Mutating a nanobody against a Bacteroidota nuclear pore complex subunit

The target was a nuclear pore complex subunit from Bacteroidota, possibly a single domain of it: MEPLLIEKTDDTPGIHFDPAQNIFQIAGKSMPENPVKFYSKVFEWLNTFSSEVDSGTSILLNVRFDYFNTASSKLFLDLLDLFAELVEAGATVKVLWNYRKGDDDMKDAGEEYAEMVEIPFEYKEN

The starting nanobody, numbered sequentially along its chain: QVQLQESGGGTVQPGGSLKLSCSAAPESNVIILFMGWFRQAPGQEREFVAGITLRRGITYYADSVKGRFTISRDNAMNAVYLQMNSVKAEDTAVYYCAAAPYAFGADDAENVNYWGQGTQVTVSS

Backbone model:
Amino acid sequence: MEPLLIEKTDDTPGIHFDPAQNIFQIAGKSMPENPVKFYSKVFEWLNTFSSEVDSGTSILLNVRFDYFNTASSKLFLDLLDLFAELVEAGATVKVLWNYRKGDDDMKDAGEEYAEMVEIPFEYKEN
Amino acid sequence: QVQLQESGGGTVQPGGSLKLSCSAAPESNVIILFMGWFRQAPGQEREFVAGITLRRGITYYADSVKGRFTISRDNAMNAVYLQMNSVKAEDTAVYYCAAAPYAFGADDAENVNYWGQGTQVTVSS
């Protein structure tokens, strides 16, 4: 399966999903002008990837948002629900939630997601 | 590739009730997390009616149907139902089942990934 590579911009996160290298990364600001259009590329990629998932599939989703707006926060929950479907298909999935030192709001956001989804979270201060 | 099959359309009197059903038969590599209903009257654009998230059961309604229509799901059957109560002439339309791998923005027809073929609902005296 071809990797998903979306280059970071001032308003959209960088995305690098490459199962062959065991890389699953999201980083940067998320305030796209058309949030559904931006994230639909990621949803489509994950839907295709789901056919390759089995009990040997292990994913560490490394997330480092500098900021995300309300639309992005809702689409990210939808994205986490897709990863939860991969767990039901046999994958092991864990989220590494990065936040900057002193950014209690970002840490709290990660903890809120962890309460809503059946995916274990780890937290990393940067 | 998701096949969406609607059923339950027909003719109903004003003030009456009707229940629509939609089942999904997704191919093995397609994930659906949101299902719902849109409708289209002649000469009108397709408009959102109701939707539900399949994992969390969160429901969304157009203002025009709140309190009259209820959406529900059966995840074991990959199905959703639209209970239409207190129907009005304005509810006459072709009703389309809709599906997407996300909930946010899926109340906009341009963001829907999969459509059923539609079922006619006619409200007439």
């Amino acid at each position: 399966m071809e990797p998903l590579l979306i280059e970071k911009t001032d308003d959209t996160p960088g995305i690098h999903f490459d199962p062959a290298q065991n890389i699953f990364q999201i980083a940067g600001k998320s305030m796209p002008e058309n949030p559904v259009k931006f994230y639909s590329k990621v949803f489509e990629w994950l839907n295709t990837f789901s056919s390759e998932v089995d009990s040997g599939t292990s994913i560490l989703l490394n997330v480092r948002f500098d900021y995300f707006n309300t639309a992005s926060s809702k689409l990210f929950l939808d994205l986490l629900d897709l990863f939860a479907e991969l767990v039901e298909a046999g994958a092991t999935v864990k989220v590494l939630w990065n936040y900057r030192k002193g950014d209690d709001d970002m840490k709290d956001a990660g903890e809120e997601y962890a309460e809503m989804v059946e995916i274990p979270f780890e937290y990393k201060e940067n | 590739q998701v096949q969406l099959q609607e059923s339950g359309g027909g003719t109903v009197q004003p003030g009456g009730s009707l229940k629509l059903s939609c089942s999904a038969a997704p191919e093995s590599n397609v994930i659906i997390l949101f299902m719902g209903w849109f409708r289209q009257a002649p000469g009108q654009e397709r408009e959102f009616v109701a939707g539900i998230t399949l994992r969390r059961g969160i429901t969304y309604y157009a203002d025009s149907v709140k309190g009259r229509f209820t959406i529900s799901r059966d995840n074991a059957m990959n199905a959703v139902y639209l209970q239409m109560n207190s129907v009005k002439a304005e509810d006459t339309a072709v009703y389309y089942c809709a599906a997407a791998p996300y909930a946010f923005g899926a109340d906009d027809a341009e963001n829907v990934n999969y459509w059923g073929q539609g079922t006619q609902v006619t409200v007439s005296s």

All structures and binding effects described here were computed, not measured.

Round 1 mutated I to Y at position 31 in CDR1 and N to F at position 111 in CDR3. Compared with the starting design, the binder showed a large predicted loss of affinity. Y31 kept the backbone hydrogen bond to target N47 and the packing on S50 and E85, while F111 added target K37 to its contact with V36. These contacts did not explain the loss.

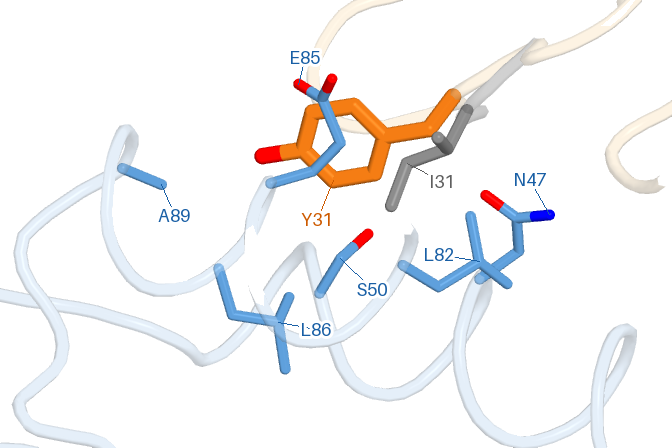
I to Y at binder position 31 near target N47, S50 and E85, with the old side chain gray, the new one orange and target residues blue. Each close-up shows one of several predicted models, with close polar atoms joined by dashes; the text goes by what most predictions agree on, which may be fewer bonds.

Round 2 combined R to Q at position 55 in CDR2 with N to F at position 111. Affinity was predicted to fall sharply. R55 had formed salt bridges with target D81, E85 and E88, which neutral glutamine cannot make. The variant could not be placed reliably on the target, so its contacts were unknown.

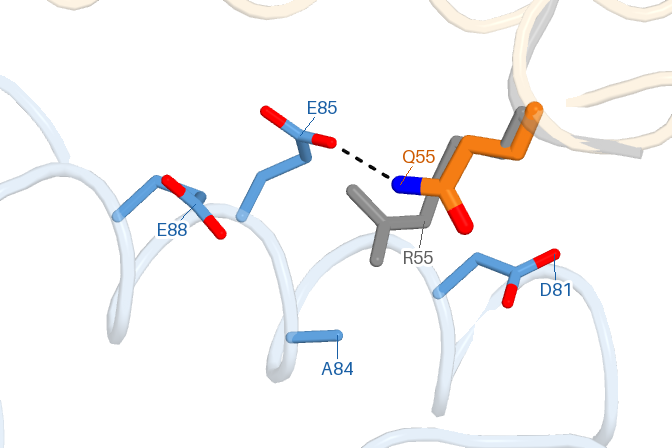
R to Q at binder position 55, with target D81, E85 and E88.

Round 3 introduced P to W at position 101 and F to Y at position 104, both in CDR3. The computed verdict was an improved binder. Proline had only grazed the target, whereas the broad ring of W101 lay against target F43 and E44, a plausible source of the gain. Y104 retained phenylalanine's contacts with target V36, A71, K74 and L75 and its backbone hydrogen bond to D78. Although binder L33 lost contact with target E85, this variant became the current lead.

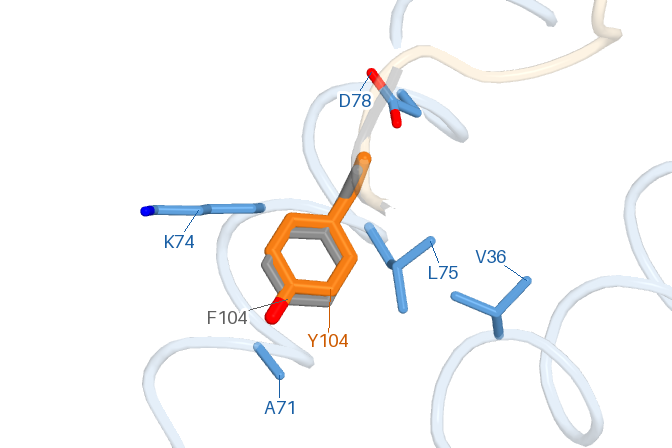
F to Y at binder position 104, with target V36, A71, K74, L75 and D78.

Round 4 tried N to H at position 29 in CDR1 and R to Y at position 55. The binder was now predicted to bind about as before. H29 preserved the backbone hydrogen bond to target S50 and the contact with S51. Y55 gave up the salt bridges but lay across target D81, A84 and E85, suggesting that a large side chain could compensate through packing. The current lead stayed.

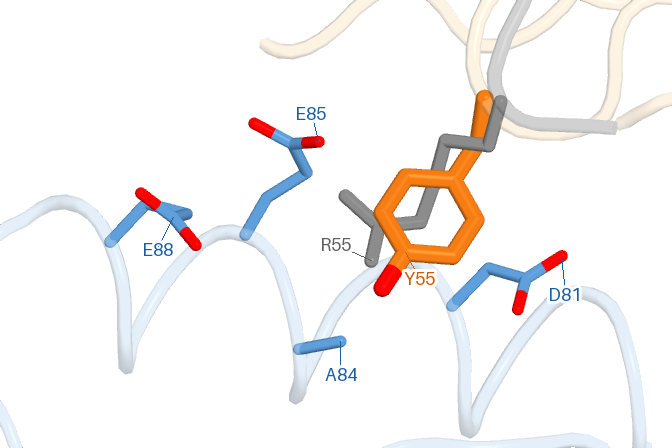
R to Y at binder position 55, with target D81, A84, E85 and E88.

Carrying R to N at position 55 and Y to W at position 102 in CDR3, the round 5 binder was predicted to bind far worse than the current lead. The short N55 reached only target D81, with a hydrogen bond. W102 traded target V36 for Y39, S40, L75, L79 and L82 while keeping F43 and D78. Either the wider contact failed to offset the missing salt bridges, or the bulkier ring itself fitted poorly.

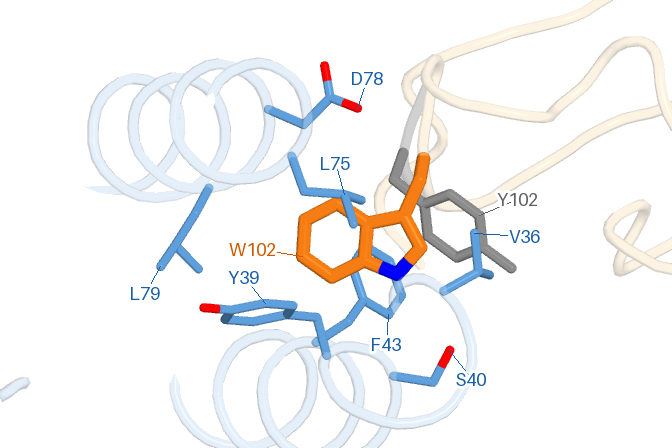
Y to W at binder position 102, with target Y39, F43, L75 and L79.

Round 6 mutated Y to N at position 104 and N to Q at position 111. Against the current lead, modelled affinity dropped steeply. Q111 still touched target V36. N104 added hydrogen bonds to target D78 and the K74 backbone but lost V36 and A71, so polar bonds seemed a poor substitute for a ring covering this largely nonpolar patch.

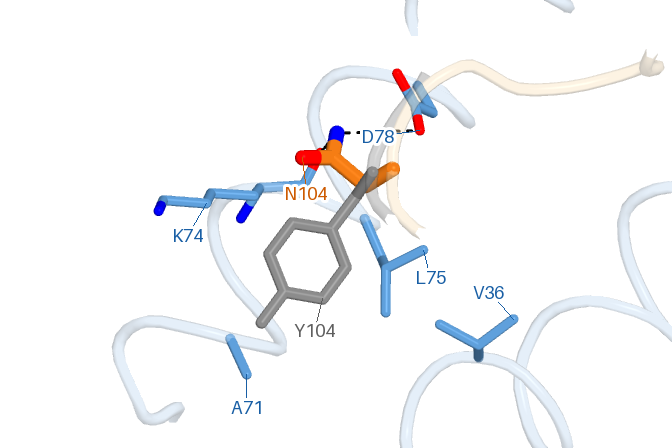
Y to N at binder position 104, with target V36, A71, K74 and D78.

Round 7 paired R to G at position 55 with R to N at position 56. A large fall in affinity was predicted. R56 had formed a salt bridge with target D81, packed against L77 and M116, and hydrogen-bonded to the M116 backbone. Neither replacement held a stable contact, probably because both lacked the reach and charge to engage this acidic surface.

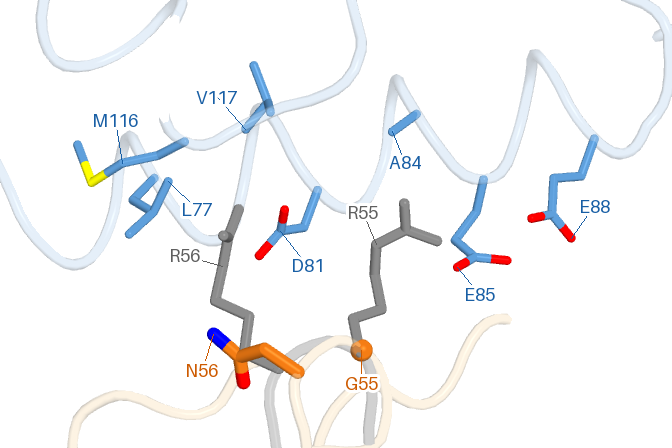
R to G at binder position 55 and R to N at 56, with target L77, D81, E85 and M116.

Round 8 tested L to R at position 33 in CDR1 and Y to H at position 102. The predicted verdict was a severely impaired binder. R33 formed salt bridges with target D81 and E85 but lost leucine's packing on D78 and L82, and binder R55 stopped packing on E85. The two arginines may have competed for the same acids. H102 kept tyrosine's partners, though with a smaller, more polar ring.

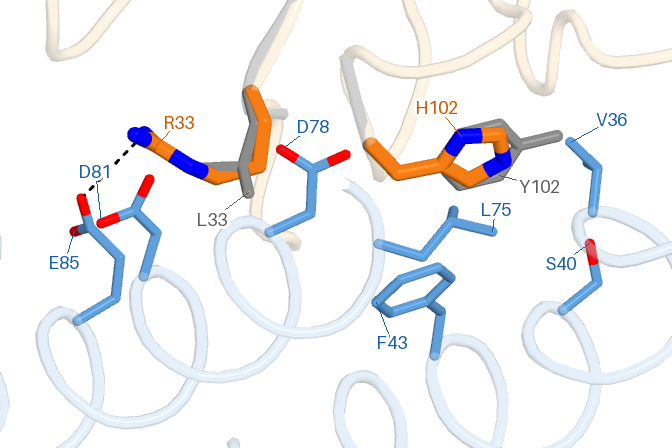
L to R at binder position 33 and Y to H at 102, with target F43, D78, D81 and E85.

Round 9 made V to Q at position 30 in CDR1 and N to F at position 111. The binder was now expected to bind much less readily. Q30, like valine, only brushed target N47, F111 again reached K37, and binder Y102 gained target S40. The contacts offered no explanation, although F111 had also been present in the large predicted losses of rounds 1 and 2.

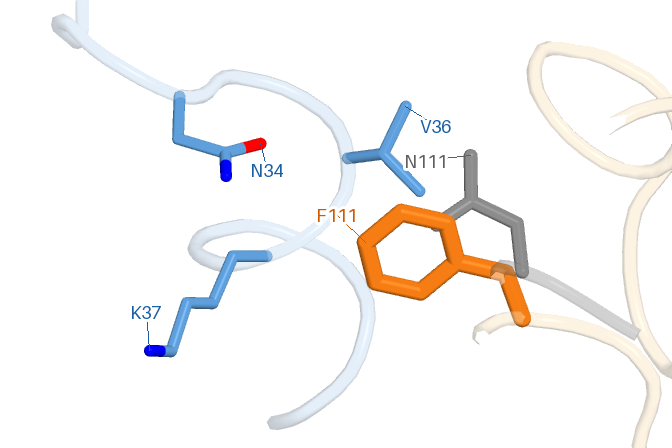
N to F at binder position 111, with target N34, V36 and K37.

With Y to F at position 102 and Y to W at position 104, the round 10 binder was predicted to bind worse than the current lead. F102 added target Y39, S40 and L75, while binder L33 gained F43 and binder W101 gained S40. W104, however, lost target V36, hinting that the larger ring suited this patch less well.

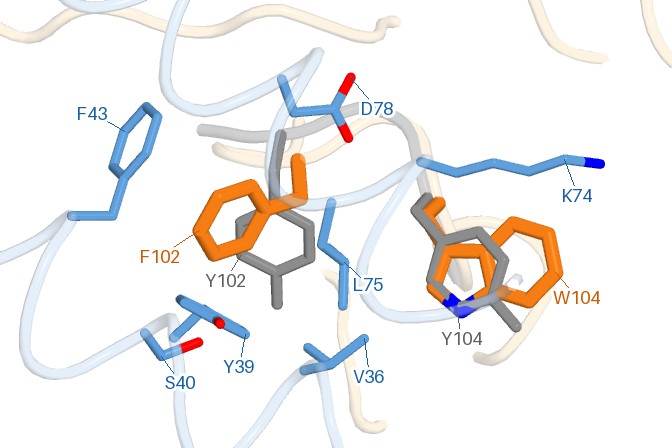
Y to F at binder position 102 and Y to W at 104, with target V36, F43, K74 and L75.

Round 11 mutated W to S at position 101 and N to Y at position 111. Relative to the current lead, predicted affinity declined. S101 hydrogen-bonded to target N47, and Y111 to target N34 while still touching V36. The new bonds apparently did not repay the loss of tryptophan's packing on target F43 and E44.

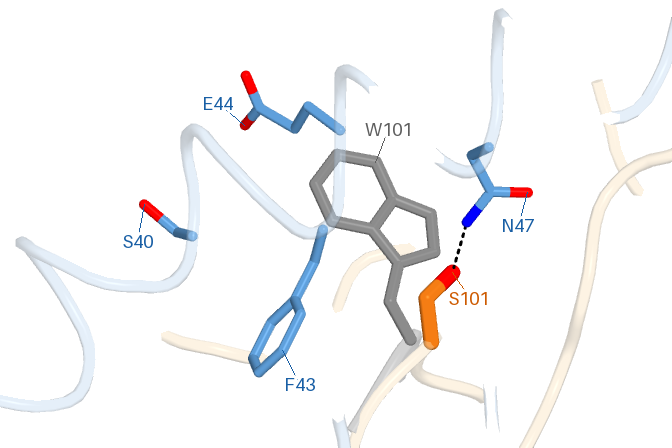
W to S at binder position 101, with target F43, E44 and N47.

Round 12 combined V to I at position 30 with Y to F at position 102. Affinity was predicted to hold roughly steady. I30 remained at the fringe of target N47, F102 spread over the same wider patch as in round 10, and binder R55 picked up target A84. The hydroxyl of Y102 thus looked dispensable, pointing to W104 as the likelier problem in round 10. The current lead was retained.

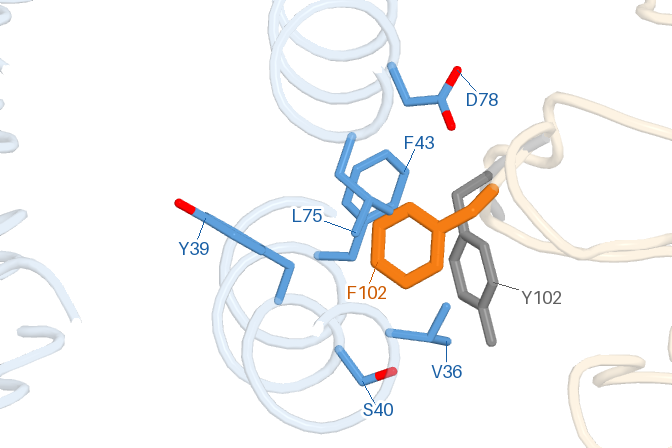
Y to F at binder position 102, with target V36, Y39, F43 and L75.

Round 13 introduced N to L at position 29 and Y to F at position 104. The computed verdict was a much weaker binder. L29 lost the backbone hydrogen bond to target S50 and scarcely touched S51, so a greasy side chain may have sat badly on this polar edge. F104 kept all of tyrosine's contacts, though a cost from removing the hydroxyl could not be excluded.

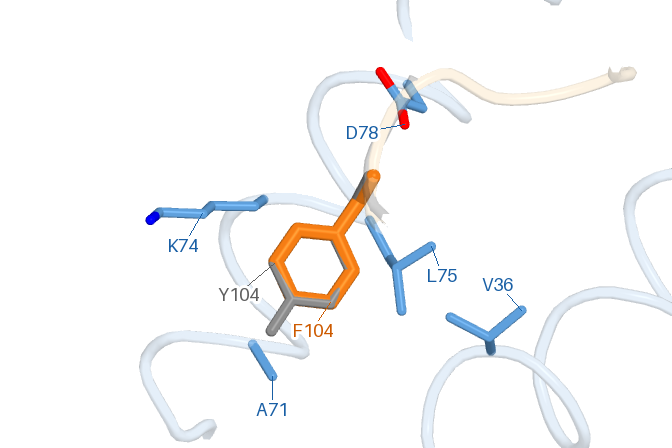
Y to F at binder position 104, with target V36, A71, K74 and L75.

Round 14 tried W to T at position 101 and Y to W at position 104. The binder was now predicted to bind less readily. T101, like the original proline, only skimmed target F43, N47 and L82. This time W104 kept all of tyrosine's contacts, leaving the missing ring at 101 as the more visible explanation.

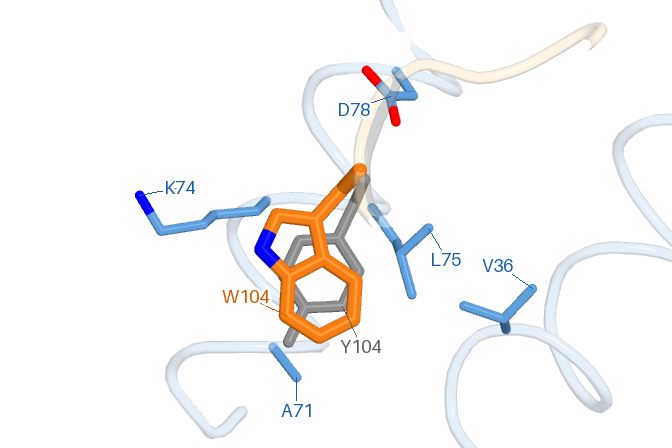
Y to W at binder position 104, with target V36, A71, K74 and L75.

Bearing L to Q at position 33 and R to S at position 55, the round 15 binder was predicted to bind far worse than the current lead. No dependable binding arrangement emerged. The mutations removed both the leucine that had met target L82 and the arginine that had paired with the nearby acids, and either could have mattered.

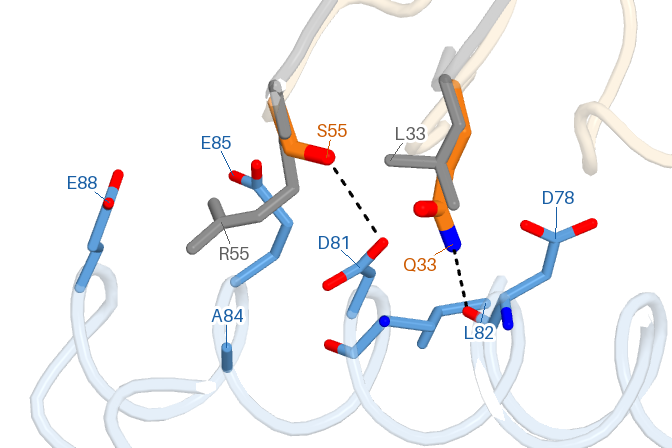
L to Q at binder position 33 and R to S at 55, with target D81, L82, E85 and E88.

Round 16 mutated S to G at position 28 and I to V at position 31, both in CDR1. Compared with the current lead, the binder showed a predicted gain in affinity. Neither residue at 28 engaged the target steadily. V31 let go of target S50 but kept L82, E85 and the backbone hydrogen bond to N47. Binder N29 gained a hydrogen bond to the target S50 backbone, and binder Y102 gained S40 and L75. Flexible glycine and smaller valine may have let the loop settle better. This variant became the current lead.

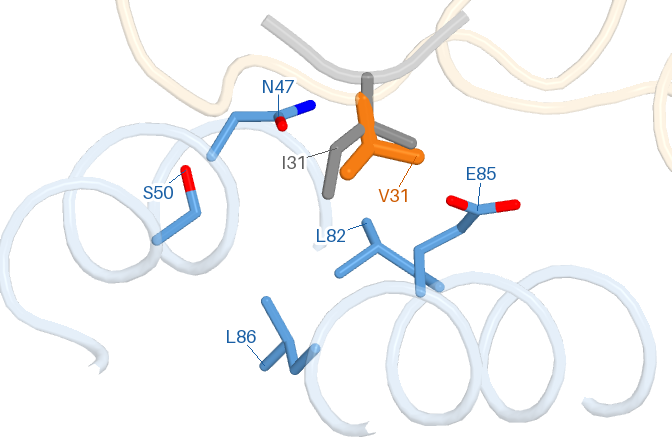
I to V at binder position 31, with target N47, S50, L82 and E85.

Round 17 made Y to F at both positions 102 and 104. Affinity was predicted to fall. Both rings kept their target partners, so contacts did not account for the result. Since F102 had seemed tolerated in round 12, the hydroxyl at 104 was the likelier contributor.

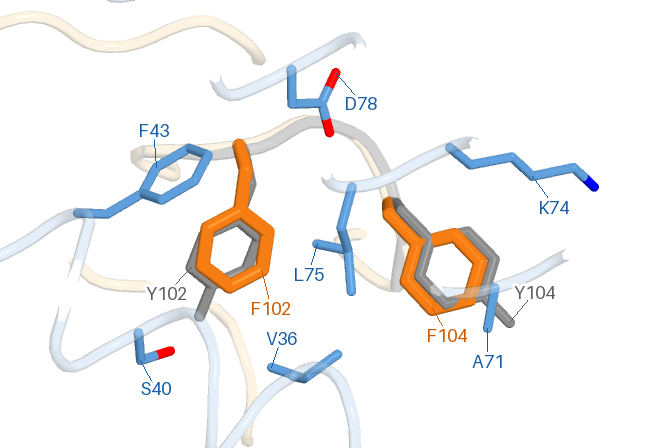
Y to F at binder positions 102 and 104, with target V36, F43, K74 and L75.

The best design came from round 16 and carried G28, V31, W101 and Y104. It was predicted to bind far better than the start, with a confidently modelled interface: QVQLQESGGGTVQPGGSLKLSCSAAPEGNVVILFMGWFRQAPGQEREFVAGITLRRGITYYADSVKGRFTISRDNAMNAVYLQMNSVKAEDTAVYYCAAAWYAYGADDAENVNYWGQGTQVTVSS

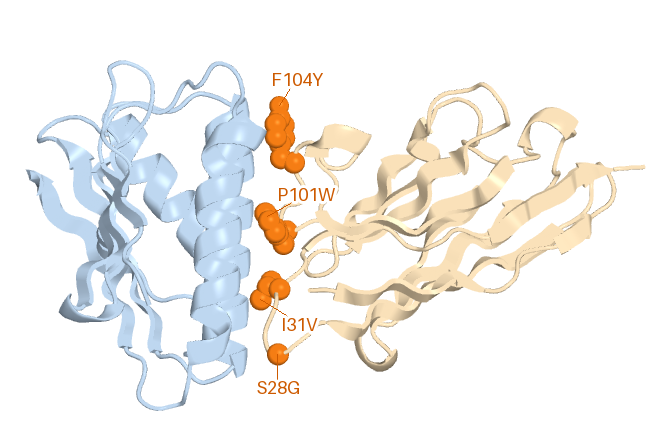
The final complex, with the target pale blue, the binder pale orange and side chains that differ from the start as orange spheres.

Because mutations came in pairs, preferences at single positions remained inferences. On this mostly helical site, the predictions favored aromatic residues in CDR3: tryptophan at 101 against target F43 and E44, tyrosine or phenylalanine at 102 over V36, F43 and L75, and tyrosine at 104 beside A71 and K74. The backbone at binder positions 103 and 104 hydrogen-bonded to target D78. Around acidic target D81, E85 and E88, they favored arginines at 55 and 56, with tyrosine tolerated at 55. In CDR1, they favored glycine at 28 together with valine at 31, a polar residue at 29 near target S50, and leucine at 33.

The predictions argued against small residues at 55, 56 or 101, asparagine at 104, polar replacements for binder L33, and anything larger than asparagine at 111. Extra hydrogen bonds or salt bridges gave no predicted benefit in variants that sacrificed packing to make them.